User: The target is a bacterial single-stranded DNA-binding protein: MWNNRVILSGNLVKDVEVKVTEGESSKHVANFTVAVQRPQSKDAVADFINCVAWGQPADYLGQYGKKGSHITIEGELRTRNYERDGQKVYVTEIYVSSCHVEKKKDIEESMEEE

The starting nanobody, numbered sequentially along its chain, is: QVQLQESGGGLVQAGGSLRLSCAVSGIKASEAIMYWYRQAPGKQRELVAIIFMDDRTVYADSAKGRFTISRDNTKNTVYLQMDNLKPEDTAVYYCNALYELRYYWGQGTQVTVSS

Predicted starting complex, target first:
């Protein structure tokens, strides 16, 4: 087994949108970006991490993933490329296997620890 | 117990319309992501439409412009309005819910479109 695992938490840059791909098997996908704060940063510098989710994780994020939401994701790093002006452009992204959107506690008795 | 009960299927001529219903019990349909899927003989089950809790909708290309998913919260029911039906739409149609990270499936309703 090859070792390729990412676990991170951060904030969604924008609302997550779900799309259905073309083809014989319709698939649903969400492409999104997570802002991850750097440890030890004095100025709240963040890294903007490209992510992709398919199926249930995509739908879950489409429902609950709003701009500014704090999320935790687990997945693997994958690359893809395309050509622009005769040059290959490489994009690295997290292919999400699981995710969780953290809910804010808005009323103390309405939200309890589990 | 969460239960999904589809109805409204049947035989219809090409160009016709049908409205499928999915009666939801055990949960509020407004608190789930609701789906319609279909499965034609010899094919894999495919997504037709999604409706999110805030009524945003997503459609497969084969359904766009002809099918409409909707929800009536007072009746706890999800619908699929199917217009301009084609023989290729012949399939068993399934209601599906994603609620609290679990999928729930109905038993399906047959739609047959004759040429």
């Amino acid at each position: 087994m090859w070792n390729n695992r990412v676990i991170l938490s951060g904030n969604l840059v924008k609302d997550v949108e779900v799309k259905v791909t073309e083809g014989e098997s319709s698939k649903h996908v969400a492409n999104f970006t997570v802002a991850v704060q750097r440890p030890q940063s004095k100025d709240a510098v963040a890294d903007f991490i490209n992510c992709v989710a398919w199926g249930q994780p995509a739908d879950y994020l489409g429902q609950y993933g709003k701009k500014g939401s704090h999320i935790t994701i687990e997945g693997e790093l994958r690359t893809r490329n395309y050509e622009r002006d005769g040059q290959k452009v490489y994009v690295t992204e997290i292919y999400v296997s699981s995710c969780h959107v953290e809910k804010k506690k808005d009323i103390e008795e309405s939200m309890e620890e589990e | 117990q969460v239960q999904l009960q589809e109805s409204g299927g049947g035989l219809v001529q090409a160009g016709g319309s049908l409205r499928l219903s999915c009666a939801v019990s055990g949960i509020k349909a407004s608190e789930a992501i609701m789906y319609w899927y279909r499965q034609a003989p010899g094919k894999q089950r495919e997504l037709v439409a999604i409706i999110f809790m805030d009524d945003r909708t997503v459609y497969a290309d084969s359904a766009k412009g002809r099918f409409t998913i909707s929800r009536d919260n007072t009746k706890n029911t999800v619908y699929l309005q199917m217009d301009n039906l084609k023989p290729e739409d012949t399939a068993v149609y399934y209601c599906n819910a994603l609620y609290e990270l679990r999928y729930y499936w109905g038993q399906g309703t047959q739609v047959t479109v004759s040429s």

Reply: All the structures and binding effects discussed here are computed, not measured.

User: What does M53R do? In the binder's CDR2, Met53 rests against the target's Gln63 and makes a backbone hydrogen bond to it.

Reply: Predicted affinity falls, and the model cannot place this variant reliably. A charged arginine may be a poor substitute for methionine's nonpolar surface here. The starting design remains the template.

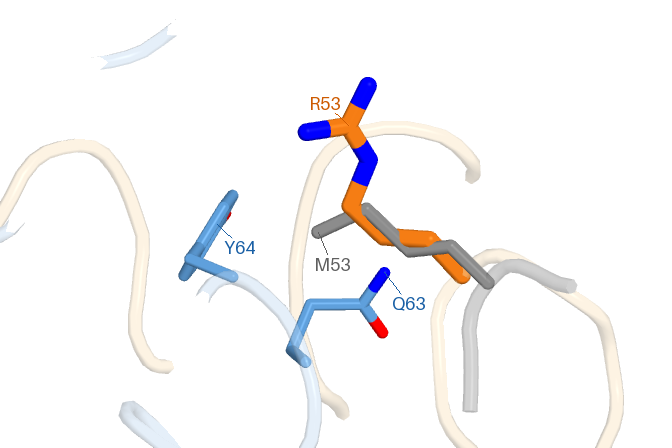
M53R beside the target's Gln63 and Tyr64, with the old side chain gray, the new one orange and target residues blue. Each close-up shows one of several predicted models, with close polar atoms joined by dashes; the discussion ignores those that don't recur across predictions.

User: And L98I? The binder's Leu98, in CDR3, lies against the target's Gln56.

Reply: This variant is less likely to bind, by the model, and has no dependable docked position. Isoleucine matches leucine in size but branches nearer the backbone, so shape probably matters. Leu98 stays.

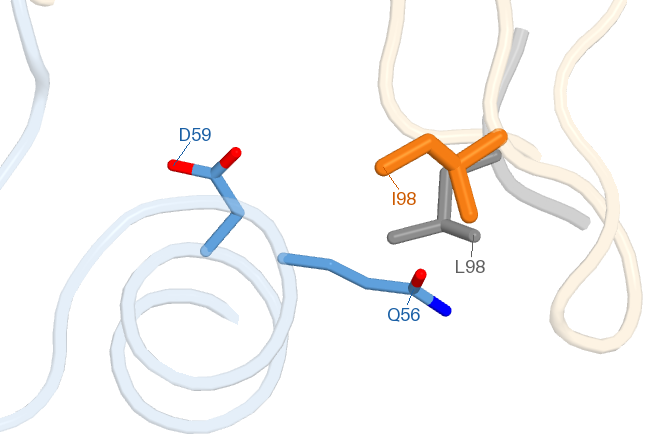
L98I with the target's Gln56 and Asp59.

User: The binder's Tyr103, also in CDR3, leans on the same Gln56. What happens with Y103A?

Reply: Predicted affinity rises sharply, and this becomes the template. Ala103 only grazes Gln56, but the binder's Tyr35 now meets that residue and its Asn96 hydrogen-bonds to it, while its Ile50 reaches the target's His28. The binder gives up a salt bridge from Asp54 to the target's Lys66 and a backbone hydrogen bond from Leu101 to Gln56. The bulky ring may have been keeping Gln56 from better partners.

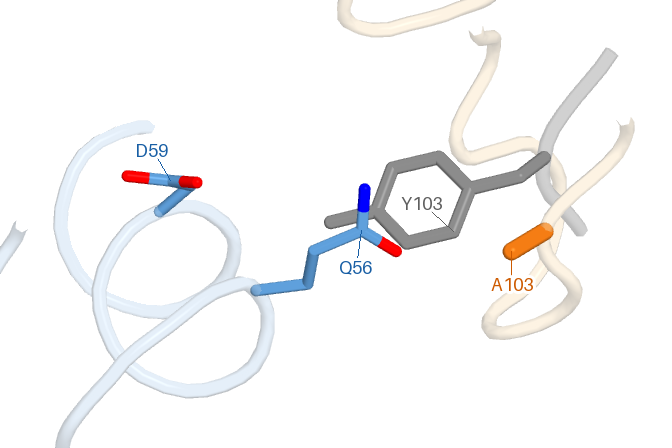
Y103A with the target's Gln56 and Asp59.

User: How about I50T, at the CDR2 residue that now touches the target's His28?

Reply: Predicted affinity is essentially unchanged, so the template keeps Ile50. Threonine still contacts His28. Nearby, the binder's Tyr37 switches its hydrogen bond from His28 to the target's Gln56, and its Phe52 loses the target's Val18 and Gly62. Either compact, branched side chain seems to fit.

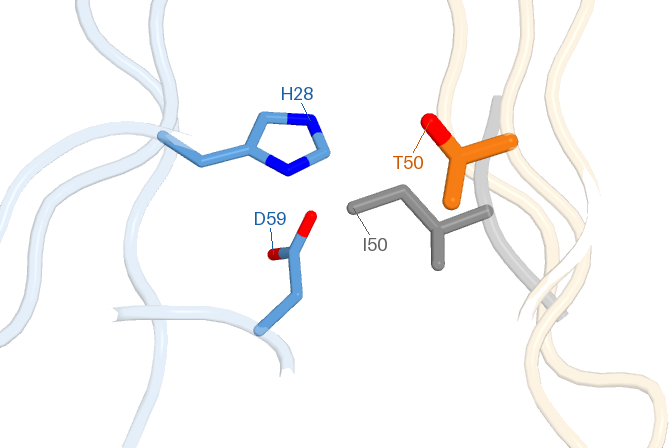
I50T with the target's His28 and Asp59.

User: What about Y35L+L101M? Tyr35, in CDR1, contacts the target's His28, Gln56 and Asp59, hydrogen-bonding to Asp59. Leu101, in CDR3, sits against the target's Tyr60.

Reply: The modelled interface deteriorates, and neither change is kept. Met101 maintains the Tyr60 contact, but Leu35 merely brushes His28 and Asp59, and the binder's Asn96 loses its bond to Gln56. Losing tyrosine's reach and hydroxyl is a plausible cause, though this variant cannot separate the changes.

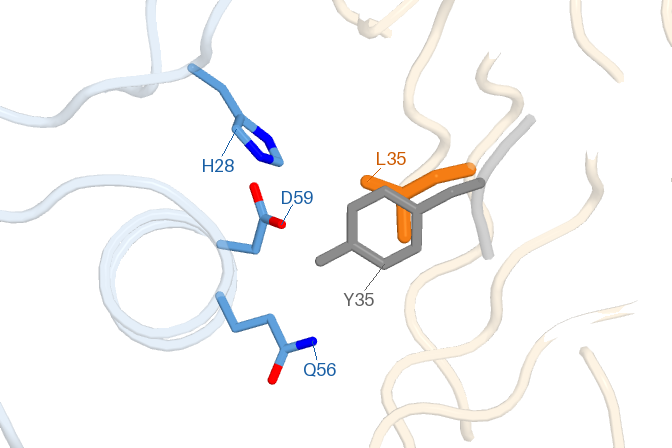
Y35L with the target's His28, Gln56 and Asp59.

User: Ala103 makes only glancing contact with the target's Gln56. How does A103L fare?

Reply: By the model, it is less likely to bind. Leucine does press against Gln56, but the binder's Tyr35 and Asn96 both lose hold of that residue, as was the case with tyrosine at 103. This suggests that a large side chain here displaces more useful contacts. Alanine stays.

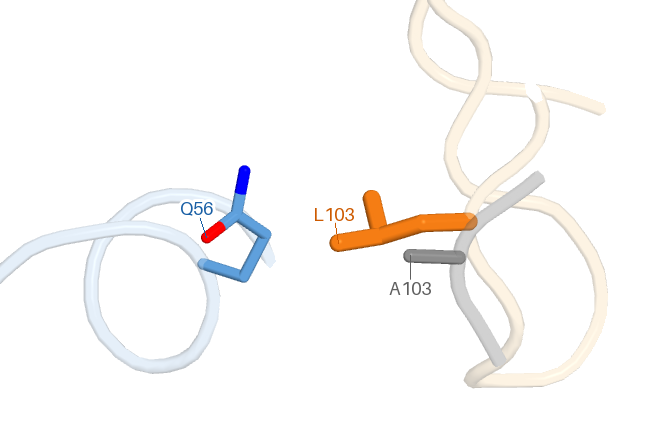
A103L with the target's Gln56.

User: And Y35D+N96G? The binder's Tyr35 hydrogen-bonds to the target's Asp59, and Asn96, in CDR3, to its Gln56.

Reply: Predicted affinity falls steeply, with no trustworthy complex, so the template stands. Aspartate would bring a negative charge toward Asp59, and glycine has no side chain to bond with Gln56. Either could be responsible.

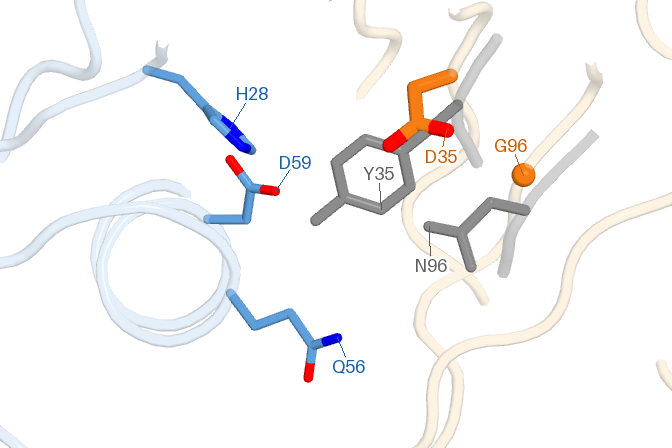
Y35D+N96G with the target's His28, Gln56 and Asp59.

User: What does L98A do to the binder's contact between Leu98 and the target's Gln56?

Reply: The modelled interface deteriorates. Alanine scarcely reaches Gln56, and the binder's Tyr35 and Asn96 lose their contacts with it too. Leucine, which is retained, may help hold Gln56 where those neighbors can engage it.

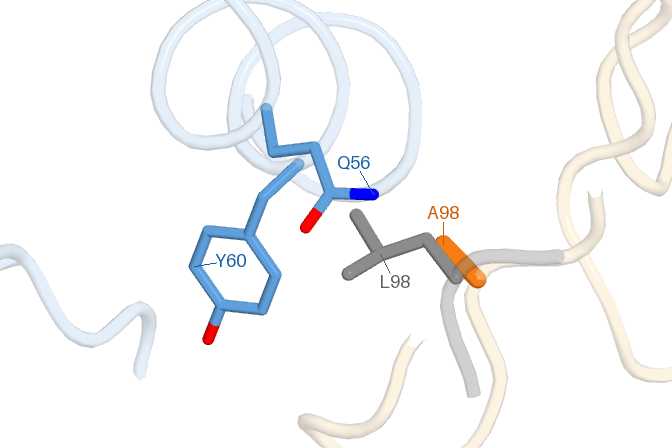
L98A with the target's Gln56 and Tyr60.

User: What about R56S+V58T in CDR2? The binder's Arg56 hydrogen-bonds to the backbone of the target's Gly62, near the like-charged Lys66. Val58 just skims the target's Val18 and Val20.

Reply: This variant is far less likely to bind, by the model, which finds no convincing arrangement for it. Serine would remove the charge clash but is probably too short to reach Gly62, while threonine puts a hydroxyl beside nonpolar valines. Their shares of the loss are unknown, and both are dropped.

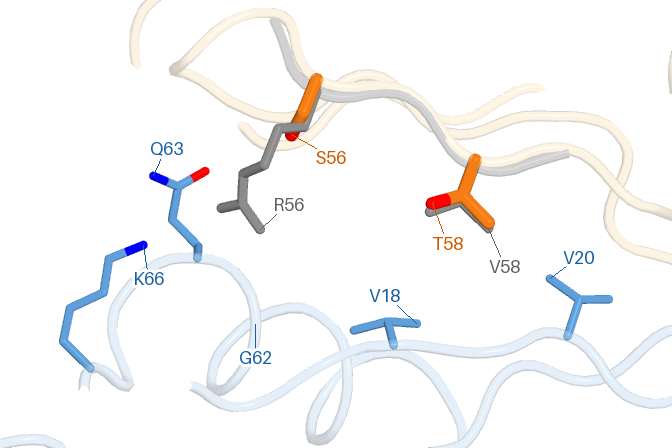
R56S+V58T laid onto the template's pose, with the target's Val18, Val20, Gly62, Gln63 and Lys66.

User: And V58I alone, starting from that same faint contact with the target's valines?

Reply: The modelled interface improves, making this the new template. Ile58 settles against both Val18 and Val20, its extra carbon apparently filling a hydrophobic gap. That seems to outweigh losses elsewhere, including the contacts of the binder's Phe52 with Val18 and of its Met53 with the target's Tyr64.

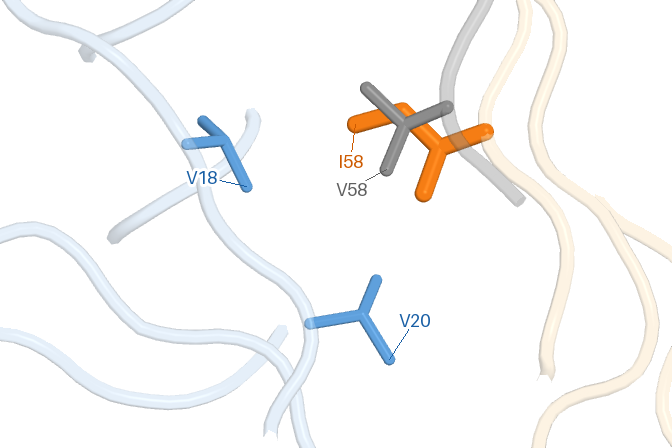
V58I with the target's Val18 and Val20.

User: How does I50T+L101M turn out? The binder's Ile50 touches the target's His28, and Leu101 its Tyr60.

Reply: Predicted affinity rises, and both changes enter the template. Thr50 keeps His28, while Met101 spreads across the target's Pro57, Tyr60 and Cys99. The binder's Met53 regains Tyr64, its Ile58 reaches His28, and its Arg56 is no longer close to the target's Lys66. Flexible methionine plausibly suits that largely nonpolar patch. I50T alone was neutral on an earlier template, but L101M is never tested alone, so the gain belongs to the pair.

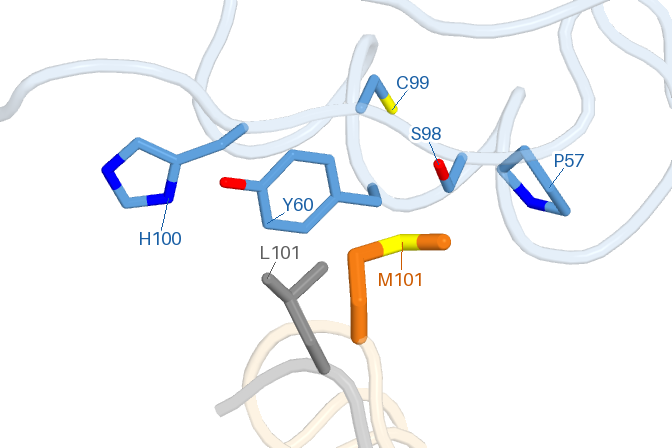
L101M with the target's Pro57, Tyr60, Ser98, Cys99 and His100.

User: In this template, Tyr35 lies against the target's Gln56 and Asp59 and hydrogen-bonds to the latter. What does Y35N do?

Reply: Predicted affinity drops a long way, and no reliable binding mode emerges. Asparagine can donate a hydrogen bond, but it probably lacks the length and broad surface to replace the ring. Tyr35 is kept.

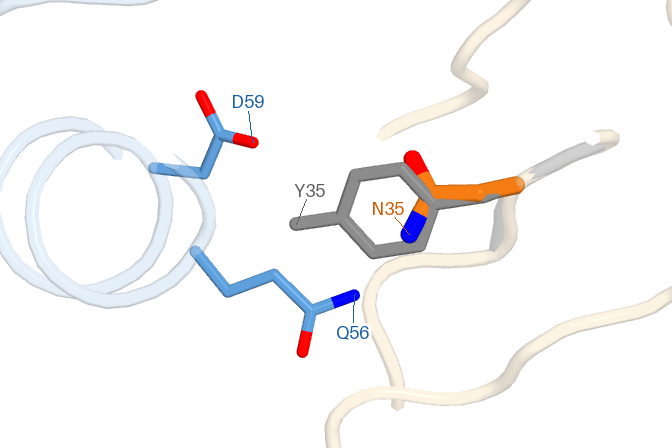
Y35N laid onto the template's pose, with the target's Gln56 and Asp59.

User: What about L98V, where the binder's leucine still contacts the target's Gln56?

Reply: The variant is less likely to bind, by the model, and is set aside. Valine still touches Gln56, but the binder's Met101 slips off the target's Pro57. With isoleucine and alanine also behind, leucine's particular shape may help position this part of CDR3.

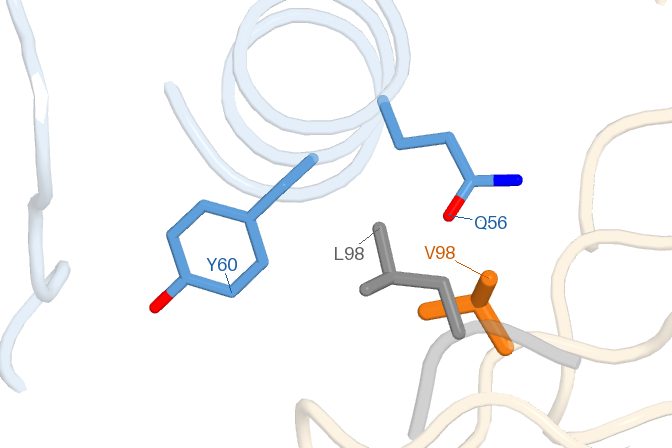
L98V with the target's Gln56 and Tyr60.

User: Phe52, in CDR2, rests on the target's Asp59 and Gln63. What comes of F52Y?

Reply: The modelled interface deteriorates, so phenylalanine stays. Tyr52 gains a hydrogen bond to Asp59 but leaves Gln63, and the binder's Met101 loses the target's Cys99. Accommodating the hydroxyl may shift the ring at a cost the new bond does not repay.

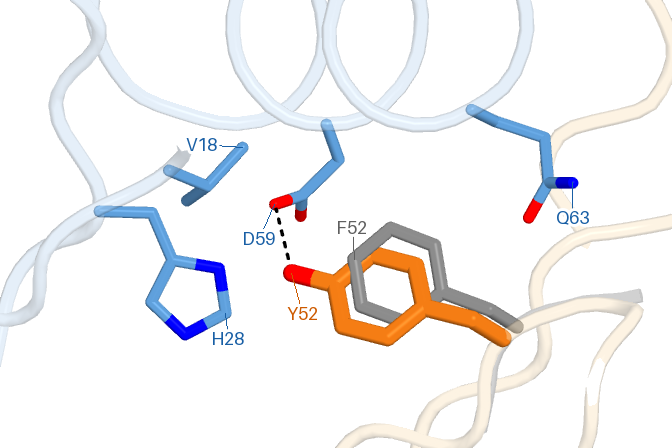
F52Y with the target's Val18, His28, Asp59 and Gln63.

User: And Y35F+T50Y? The binder's Tyr35 meets the target's Gln56 and bonds to its Asp59, while Thr50 touches its His28.

Reply: Predicted affinity falls heavily, and neither change carries forward. Tyr50 takes over the hydrogen bond to Asp59, while Phe35 contacts His28 and Asp59 but not Gln56. The binder's Phe52 loses Asp59, its Ile58 loses His28, and its Asp61 loses a backbone hydrogen bond to the target's Ser26. The missing hydroxyl at 35, crowding at 50, or both could explain this.

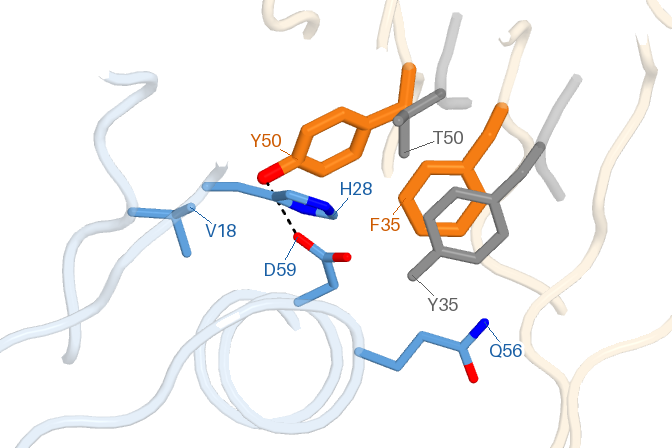
Y35F+T50Y with the target's Val18, His28, Gln56 and Asp59.

User: What does T50K do at the binder's contact with the target's His28?

Reply: The modelled interface deteriorates markedly, and Thr50 remains. Lysine hydrogen-bonds to His28 and forms a salt bridge with the target's Asp59. However, the binder's Leu47 loses His28, its Ile58 loses Val20, and its Asp61 loses the bond to Ser26. A long, charged side chain probably disrupts the surrounding fit and is costly to bury.

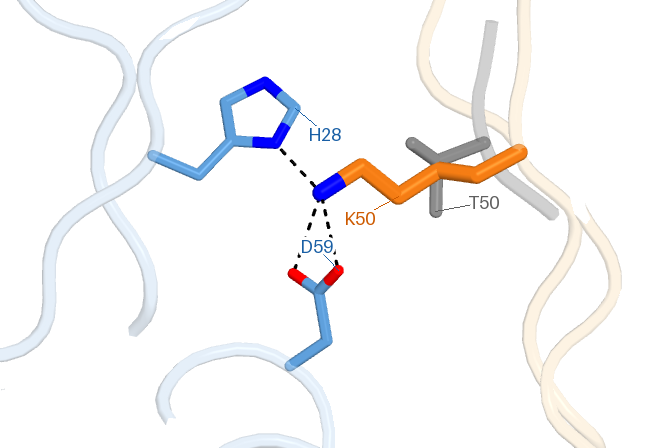
T50K with the target's His28 and Asp59.

User: How does Y35L do by itself, replacing the tyrosine that engages the target's Gln56 and Asp59?

Reply: By the model, it is much less likely to bind, and its placement is uncertain. Leucine supplies nonpolar bulk but neither a flat ring nor a hydroxyl, which supports the suspicion that it hurt the earlier Y35L+L101M variant. The template is unchanged.

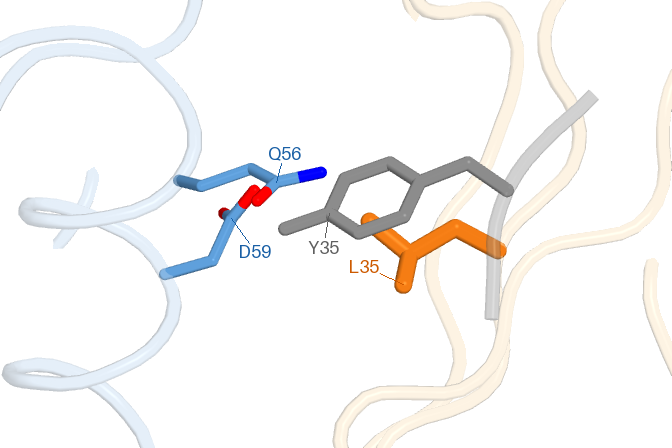
Y35L with the target's Gln56 and Asp59.

User: And Y35P, at that same tyrosine facing the target's Gln56 and Asp59?

Reply: Predicted affinity plunges, with no credible docked structure. Proline cannot make tyrosine's hydrogen bond and may also distort the binder's backbone. Tyr35 stays.

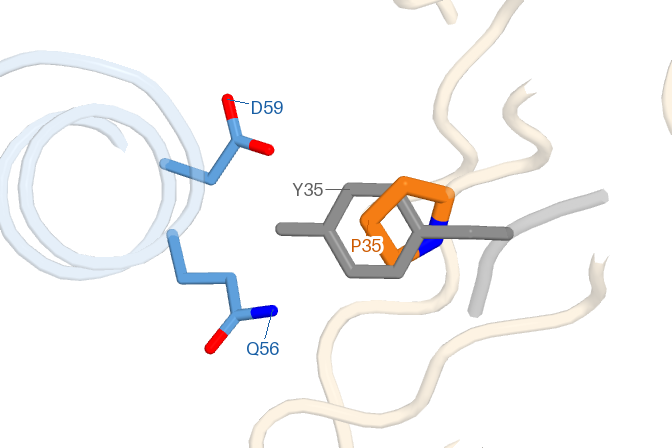
Y35P with the target's Gln56 and Asp59.

User: Which design is best overall?

Reply: The template carrying I50T+V58I+L101M+Y103A has a confidently modelled interface and far higher predicted affinity than the start. Its sequence is: QVQLQESGGGLVQAGGSLRLSCAVSGIKASEAIMYWYRQAPGKQRELVATIFMDDRTIYADSAKGRFTISRDNTKNTVYLQMDNLKPEDTAVYYCNALYEMRAYWGQGTQVTVSS

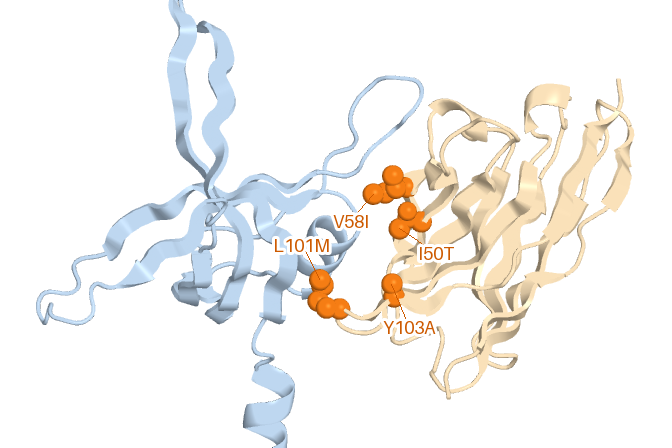
The whole final complex, with the target pale blue, the binder pale orange and side chains that differ from the start as orange spheres.

User: What does this target want from a binder?

Reply: The predictions favor a close fit along the target's helix bearing Gln56, Asp59, Tyr60 and Gln63. On the binder, they favor tyrosine at 35, whose ring meets Gln56 and Asp59 and whose hydroxyl bonds to Asp59. Around the target's Gln56, the preferred binder has Leu98 for packing, Tyr37 and Asn96 for hydrogen bonds, and a small alanine at 103 to leave room.

Nonpolar binder side chains cover the flanks: Ile33, Phe52 and Met53 along the target's Gln63, Ile58 against its Val20 and His28, and Met101 over its Pro57, Tyr60 and Cys99, though that methionine's support comes only from a paired change. Binder position 50 suits a compact threonine or isoleucine beside His28.

The predictions argue against replacing the binder's Tyr35 or Leu98, adding bulk at 103, or putting a long, charged residue at 50 or 53. They also discourage extra polar bonds to the target's Asp59 from binder positions 50 or 52, since each came with lost packing and lower predicted affinity.